Researcher: The target is bacterial large ribosomal subunit protein uL6: MSRVGLKPISLPEKVAVKLDGRTVVVEGPKGKLDFDLPEGISLKNEDGNVIVSRATEARQTRALHGTARSLINNMIIGVSKGFVKDLEIHGVGLRAAVKGKDLDLSLGRSHPLLHPIPSGLTVTVNENTKIKVEGIDKQLVGQFAAEVRGYYPPEPYKGKGVRYSDEHVRRKEGKSVGK

The starting minibinder is: MSLEERIVELIQEIFEEEGLSDLSEEYFEENYWPYIEEELGDELDEEDREIARLVARIVIEYLKRRLEANR

Computed backbone of the complex, before any changes:
């Protein structure tokens, strides 16, 4: 049994984790998230140390355990510190603005794109080109940012498009494991 | 690190950094399973593929729940 998957998650101040039936509820200063535990996975909170456990050592159960633990850890971070993705629009005439509950994108098409903003996210735009996406759910923030970038990914030659503010040549450790 | 742990790590990375244009297991399998096979360097078997499908289902269901809750 790997000890890494069984290491307790230490809760930050003002973050509470409890189990309501099979639903894990994580609450902190920035809000509350919940997650239904998959079959074979359990959780307990021992004085601010959250332990996620698995019922068997079967490969599928180990995978579900790792997935659940990762999501719960992200929820703990999200309700305490939150998550942010910053995007930049590059190109003459290309711009964004928040319009009601939508992100209004002018990306060189025949008409503007109206991309809905989920209520769990706060999206702000500066100088019509700098988009900040904030929220307590890491997956939701990442998904929204990726959707916006996907409308016009950066062009290799001129760099026009929508990119992450810290975007660099994508370098994955595709031949390495464990990074 | 076990193969299933590597699969979980890659899938989490996909959902956190790239997102899916269609939040479905079918879309995930068609568009990202080949990527997982390439990244891990070995031909994976049907059990590995089913593990990936189960992991993706959990994350997709979580995301759908968040989108519904934030309407």
């Amino acid at each position: 049994m790997s000890r890494v998957g069984l290491k307790p998650i230490s809760l930050p101040e003002k973050v509470a984790v409890k189990l309501d039936g099979r639903t894990v509820v994580v609450e902190g200063p920035k809000g509350k998230l919940d997650f239904d535990l998959p079959e074979g996975i359990s959780l307990k909170n021992e004085d601010g140390n959250v332990i996620v456990s698995r019922a068997t050592e079967a490969r599928q159960t180990r995978a579900l355990h790792g997935t659940a633990r990762s999501l719960i850890n992200n929820m703990i971070i999200g309700v305490s510190k939150g998550f942010v993705k910053d995007l930049e629009i590059h190109g003459v005439g290309l711009r964004a603005a928040v319009k009601g509950k939508d992100l209004d994108l002018s990306l060189g098409r025949s008409h503007p794109l109206l991309h809905p903003i989920p209520s769990g996210l706060t999206v702000t735009v500066n100088e019509n080109t700098k988009i900040k996406v904030e929220g307590i759910d890491k997956q939701l923030v990442g998904q929204f940012a990726a959707e916006v970038r996907g409308y016009y990914p950066p062009e290799p030659y001129k760099g026009k498009g929508v990119r992450y503010s810290d975007e660099h040549v994508r370098r994955k450790e595709g031949k390495s494991v464990g990074k | 690190m076990s193969l299933e742990e590597r699969i979980v790590e890659l899938i989490q990375e996909i959902f956190e950094e790239e997102g899916l244009s269609d939040l479905s297991e079918e879309y995930f399998e068609e568009n990202y399973w080949p990527y997982i096979e390439e990244e891990l360097g070995d031909e994976l078997d049907e059990e590995d593929r089913e593990i990936a499908r189960l992991v993706a289902r959990i994350v997709i269901e979580y995301l759908k729940r968040r989108l519904e809750a934030n309407r």

Where do they meet?

Modeller: Binder helices 1 and 3 lie against the target helix bearing R59, A63 and T67. Helix 3 continues past target F35 and D34 toward S119, while the end of helix 1 meets target K138 and Q139. All structures and outcomes here are computed, not measured in an assay.

Researcher: Binder I51 rests on target R59 and Q60, and binder R65 pairs with target D34 and D36. Does I51->D/R65->N make the binder stickier?

Modeller: No, it is predicted to be about equally sticky, so the starting design remains the baseline. The pose shifts, with D51 forming salt bridges to target R59 and R62 while N65 disengages. The new charge pairs may offset those lost.

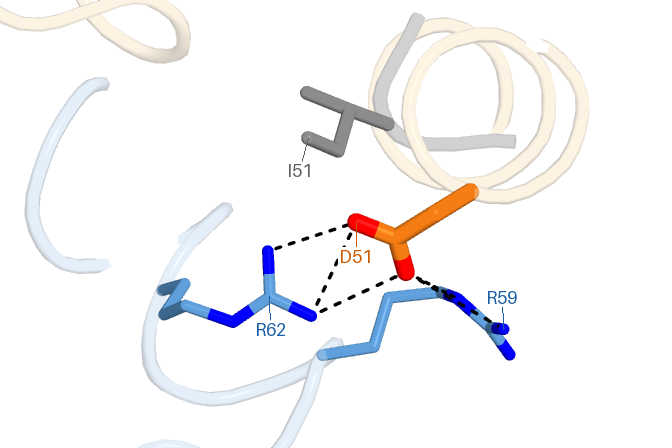
I51->D beside target R59 and R62, with the old binder overlaid on the new pose, the old side chain gray, the new orange and target residues blue. These views use one predicted model apiece and draw its polar contacts as dashes; the discussion ignores those that don't recur across predictions.

Researcher: Binder L54 touches target Q60, while binder R6 has no lasting contact. Does R6->Y/L54->Y bind less well than the baseline?

Modeller: Yes, far less well in the prediction. No reliable pose emerges, so contacts cannot explain why.

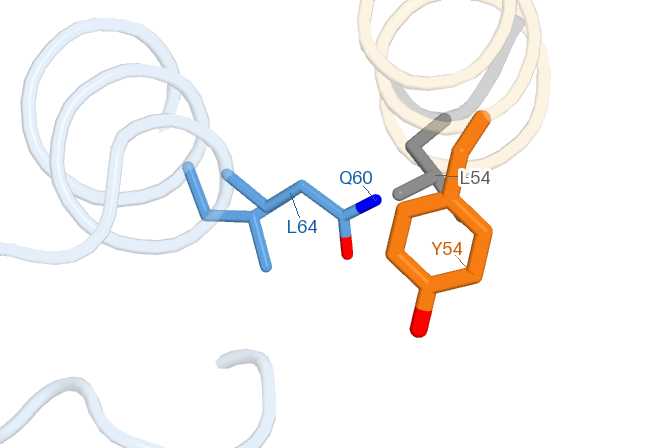
L54->Y overlaid on the earlier pose, beside target Q60 and L64.

Researcher: Binder E16 pairs with target K138 and hydrogen-bonds to N74 and Q139; binder Y35 and E39 are unengaged. Should I prioritize E16->H/Y35->W/E39->R?

Modeller: No, predicted binding falls sharply. In a shifted pose, H16 lies against target K85 and K138 without those polar bonds, and W35 grazes the target's tail. Losing an acid beside lysine is a plausible cost.

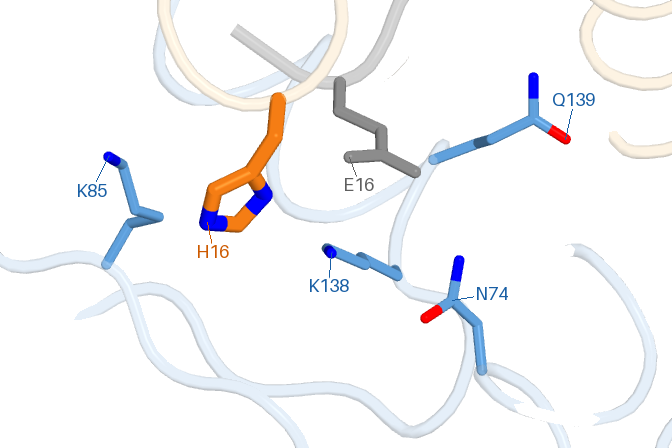
E16->H with target N74, K85, K138 and Q139.

Researcher: Binder E4 pairs with target R59 and R62, binder E47 with R59, and binder E13 with nothing steadily. What happens to affinity with E4->W/E13->Q/E47->Q?

Modeller: Predicted affinity falls steeply. W4 touches target A63, and Q47 meets target R59 without a salt bridge. Removing acids probably suits this arginine patch poorly, although binder D45 now pairs with R59.

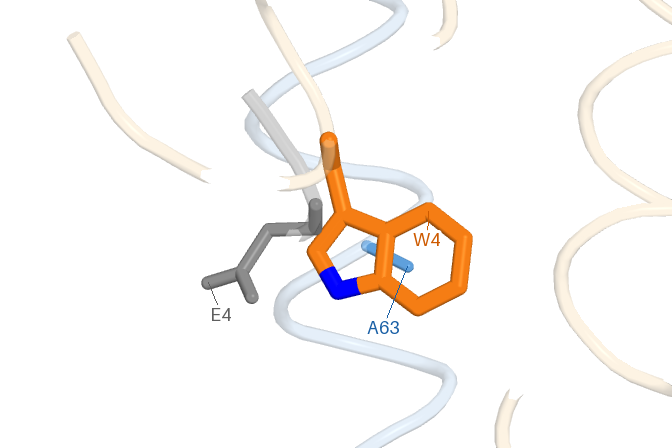
E4->W near target A63, with the old binder overlaid on the new pose.

Researcher: Binder R66 pairs with target D34 and touches D137; binder M1 and R6 lack stable contacts. How does M1->Y/R6->N/R66->Y compare with the baseline?

Modeller: Its computed affinity falls far short. Y66 reaches target F35, L71 and Q139 and hydrogen-bonds to D137, but the binder shifts, losing the D34 bridge and one to target R59. Aromatic packing apparently fails to compensate.

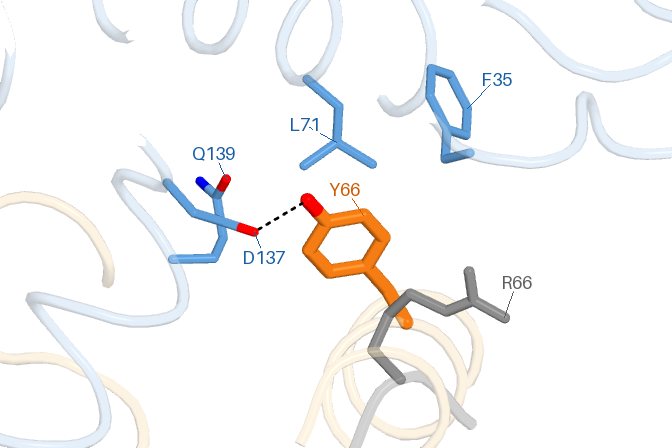
R66->Y among target F35, L71, D137 and Q139, with the old binder overlaid on the new pose.

Researcher: Binder E17 bonds to target Y164 and R170, binder L23 grazes target Q143, and binder V55 sits on target A63 and T67. With only E17->R/L23->V/V55->I changed, would binding remain the same?

Modeller: No, it is predicted to decrease greatly. R17 keeps its backbone bond to Y164 but loses R170, V23 disengages, and I55 moves to target R59, which loses its bridges to binder E47 and D48. Charge reversal or added bulk could drive this shift.

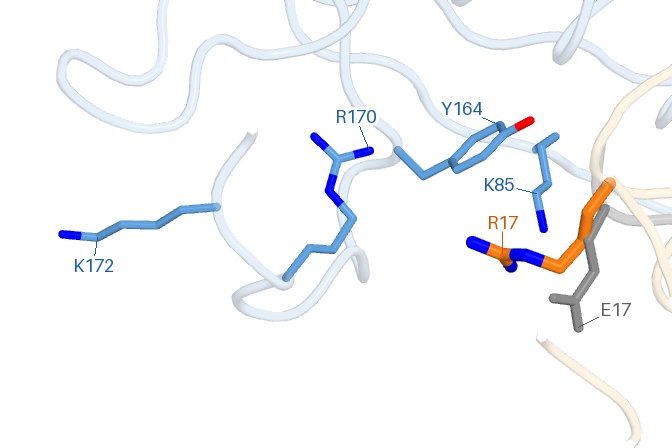
E17->R with target K85, Y164, R170 and K172.

Researcher: Binder I58 nestles among target F35, P38, L64 and T67, and binder E4 pairs with the arginine patch. Does E4->W/I58->W make the binder stickier?

Modeller: No, it is modelled as much less sticky. W58 exchanges target L64 for L71, and W4 again gives up its salt bridges. Both designs containing W4 fare badly, so W58 cannot be singled out.

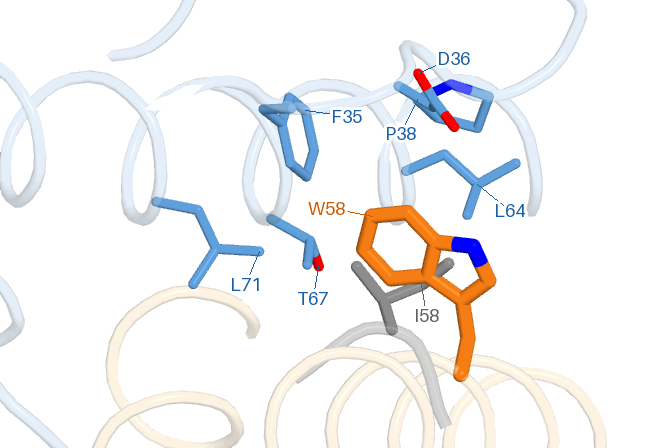
I58->W among target F35, P38, L64, T67 and L71.

Researcher: Binder G19, in a loop, brushes target Q143 and A146, while binder R6 is free. Does R6->E/G19->P bind less well than the baseline?

Modeller: No, about as well by prediction, so the baseline stays. P19 settles on target A146 and E147. Nearby backbone hydrogen bonds are both gained and lost, perhaps cancelling out.

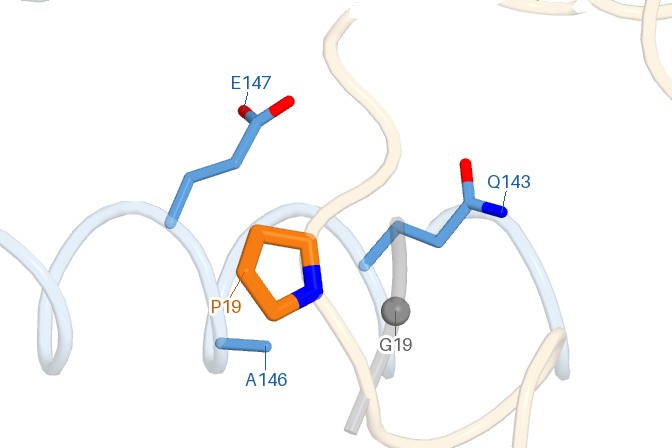
G19->P beside target Q143, A146 and E147.

Researcher: Binder L20 makes a backbone hydrogen bond to target Q143, and binder L54 touches target Q60. Should I prioritize L20->H/L54->H?

Modeller: No, expected binding drops substantially. H20 only skims Q143, and H54 moves to target R59, which loses its bridge to binder E47. The more polar rings may unseat the binder.

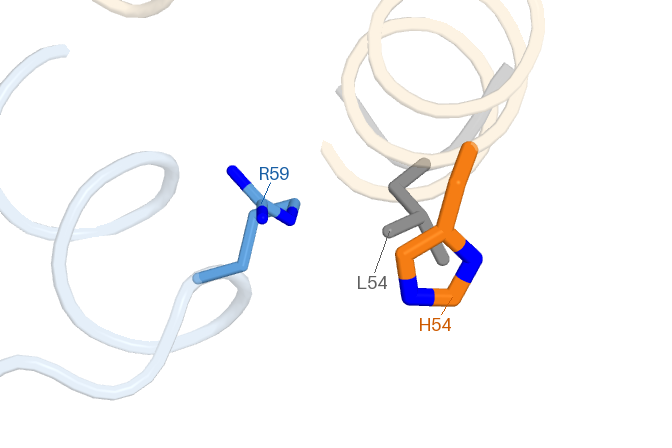
L54->H near target R59, with the old binder overlaid on the new pose.

Researcher: Binder R66 engages target D34 and D137; binder L23 and R71 graze target Q143 and S119, respectively. What happens to affinity with L23->P/R66->P/R71->S?

Modeller: Computed affinity falls heavily. None of the new residues holds a contact. P66 removes a salt bridge and, lacking a backbone NH, may also distort helix 3.

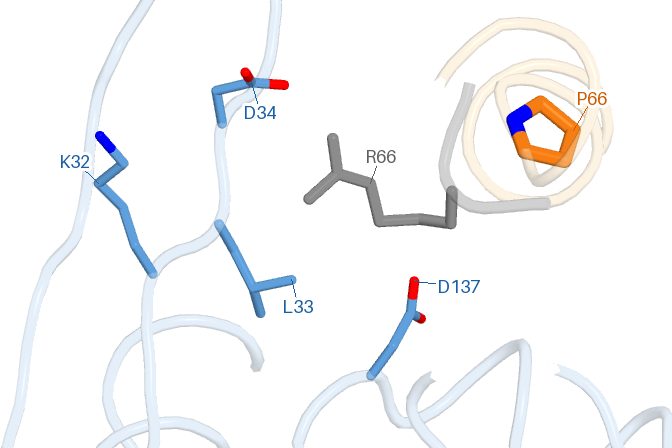
R66->P with target K32, L33, D34 and D137.

Researcher: Binder G19 brushes target Q143 and A146, and binder I58 contacts target F35, P38, L64 and T67. How does G19->A/I58->V compare in affinity?

Modeller: It is predicted to outperform the baseline, and replaces it. A19 rests on target A146 and E147, V58 keeps all those partners except L64, and binder R66 gains a hydrogen bond to the target D34 backbone. Alanine may fill a small gap or valine ease the fit; neither is isolated.

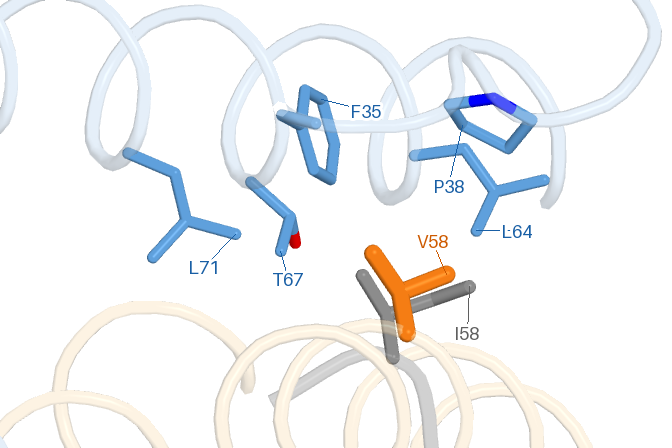
I58->V among target F35, P38, L64, T67 and L71.

Researcher: Binder E16 now contacts target K138 and Q139, V58 sits by target F35, and binder N70 hydrogen-bonds to target S119 and G120. With only E16->Y/V58->L/N70->Y changed, would binding remain the same?

Modeller: No, a large decrease is predicted. L58 keeps valine's partners. Y16 touches target K85, K138 and G142 without a salt bridge, and Y70 touches target G120 and L140 without hydrogen bonds. Those polar losses probably matter.

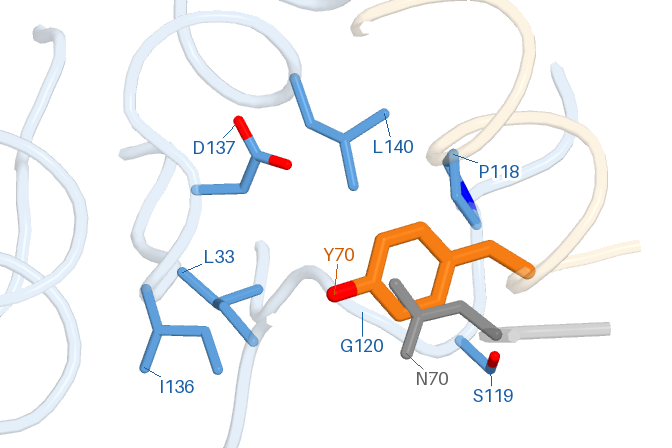
N70->Y near target S119, G120 and L140.

Researcher: Binder E17 skims target A146 and Y164, binder L20 leans on target Q143, and binder V59 hardly reaches target T67. Does E17->N/L20->I/V59->Q make the binder stickier?

Modeller: Yes, it is predicted to be stickier and becomes the baseline. Q59 lies against target T67 and L71 and hydrogen-bonds to Q139, while N17 and I20 make only glancing contacts. Glutamine's reach and amide may help, but the substitutions come together, and binder E16 also regains its bond to target N74.

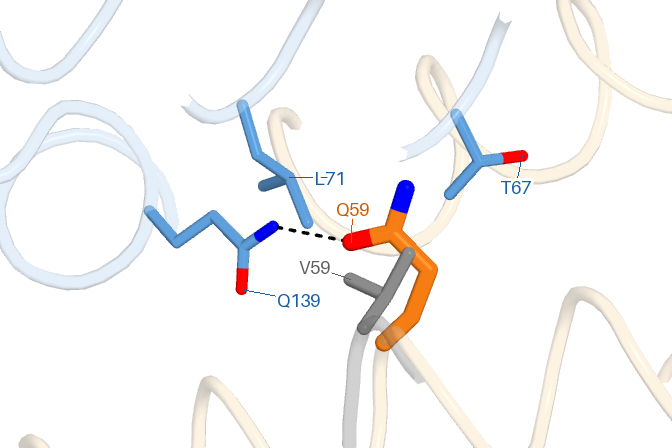
V59->Q with target T67, L71 and Q139.

Researcher: Binder F15 and E18 make backbone hydrogen bonds to target Q143, and binder L54 touches target Q60. Does F15->H/E18->H/L54->N bind less well than the baseline?

Modeller: Yes, far less well as modelled. Those contacts survive and H15 adds target Q139, though binder V8 loses target T67. The contacts do little to explain so large a drop.

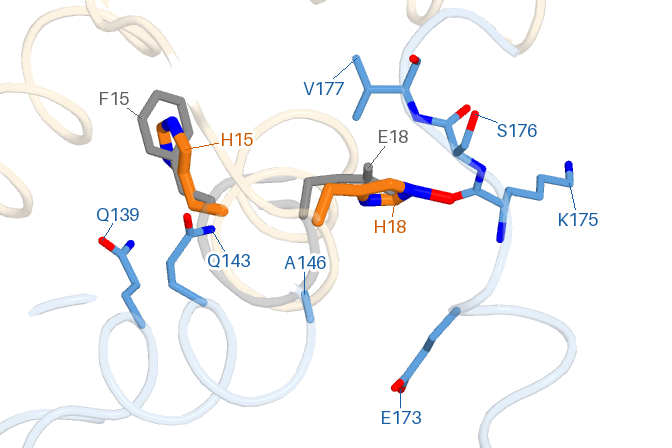
F15->H/E18->H near target Q139, Q143, A146 and E173.

Researcher: Binder A19 touches target A146 and E147, binder I51 target R59 and Q60, and binder R66 target L33, D34 and D137. Should I prioritize A19->F/I51->S/R66->L?

Modeller: No, predicted binding is far weaker. The pose is too uncertain to read contacts from. Leucine cannot form arginine's salt bridge, but that is only a possible cause.

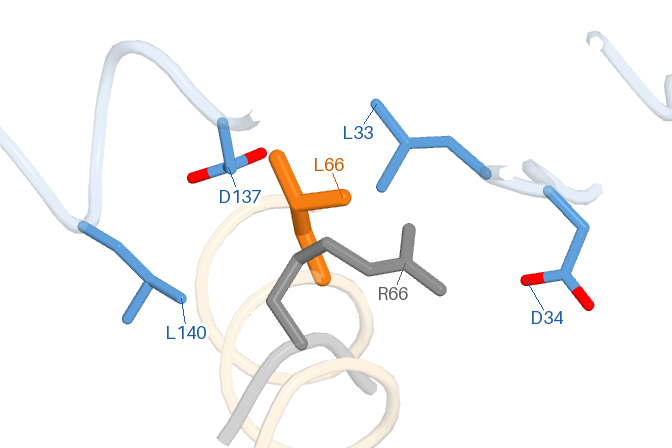
R66->L overlaid on the earlier pose, beside target L33, D34, D137 and L140.

Researcher: Which design is best overall?

Modeller: The one carrying G19->A/I58->V and E17->N/L20->I/V59->Q, predicted to bind far better than the start, with a confidently modelled interface: MSLEERIVELIQEIFENEAISDLSEEYFEENYWPYIEEELGDELDEEDREIARLVARVQIEYLKRRLEANR

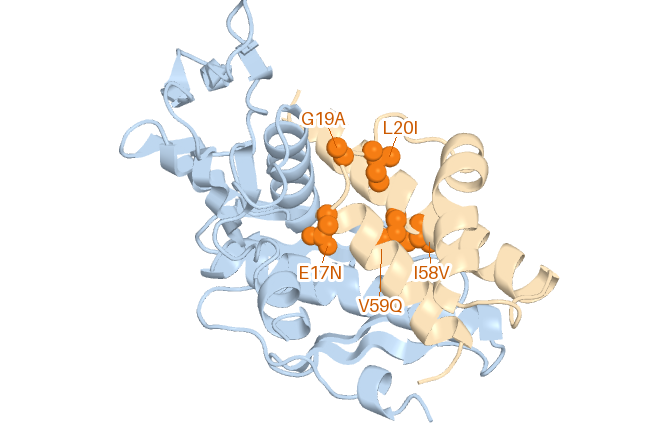
The final complex, with the target pale blue, the binder pale orange and side chains differing from the start as orange spheres.

Researcher: What does this target want from a binder?

Modeller: The predictions favor complementary charges around a compact nonpolar centre. Binder acids E4, E47 and D48 face target R59, binder E16 meets target K138, and binder R66 meets target D34. Between them, binder valines 8, 55 and 58 gather around target T67, and binder Y62 covers target F35 and L71. The best design also has a small A19, leucine at 54, and hydrogen-bonding amides at 59 and 70. Binder positions 51 and 65 tolerate a joint change.

The predictions disfavor trading binder E4, E16, R66 or N70 for aromatics, making L54 polar or aromatic, and putting proline at 66. Every design combines substitutions, so these preferences for individual positions remain inferences.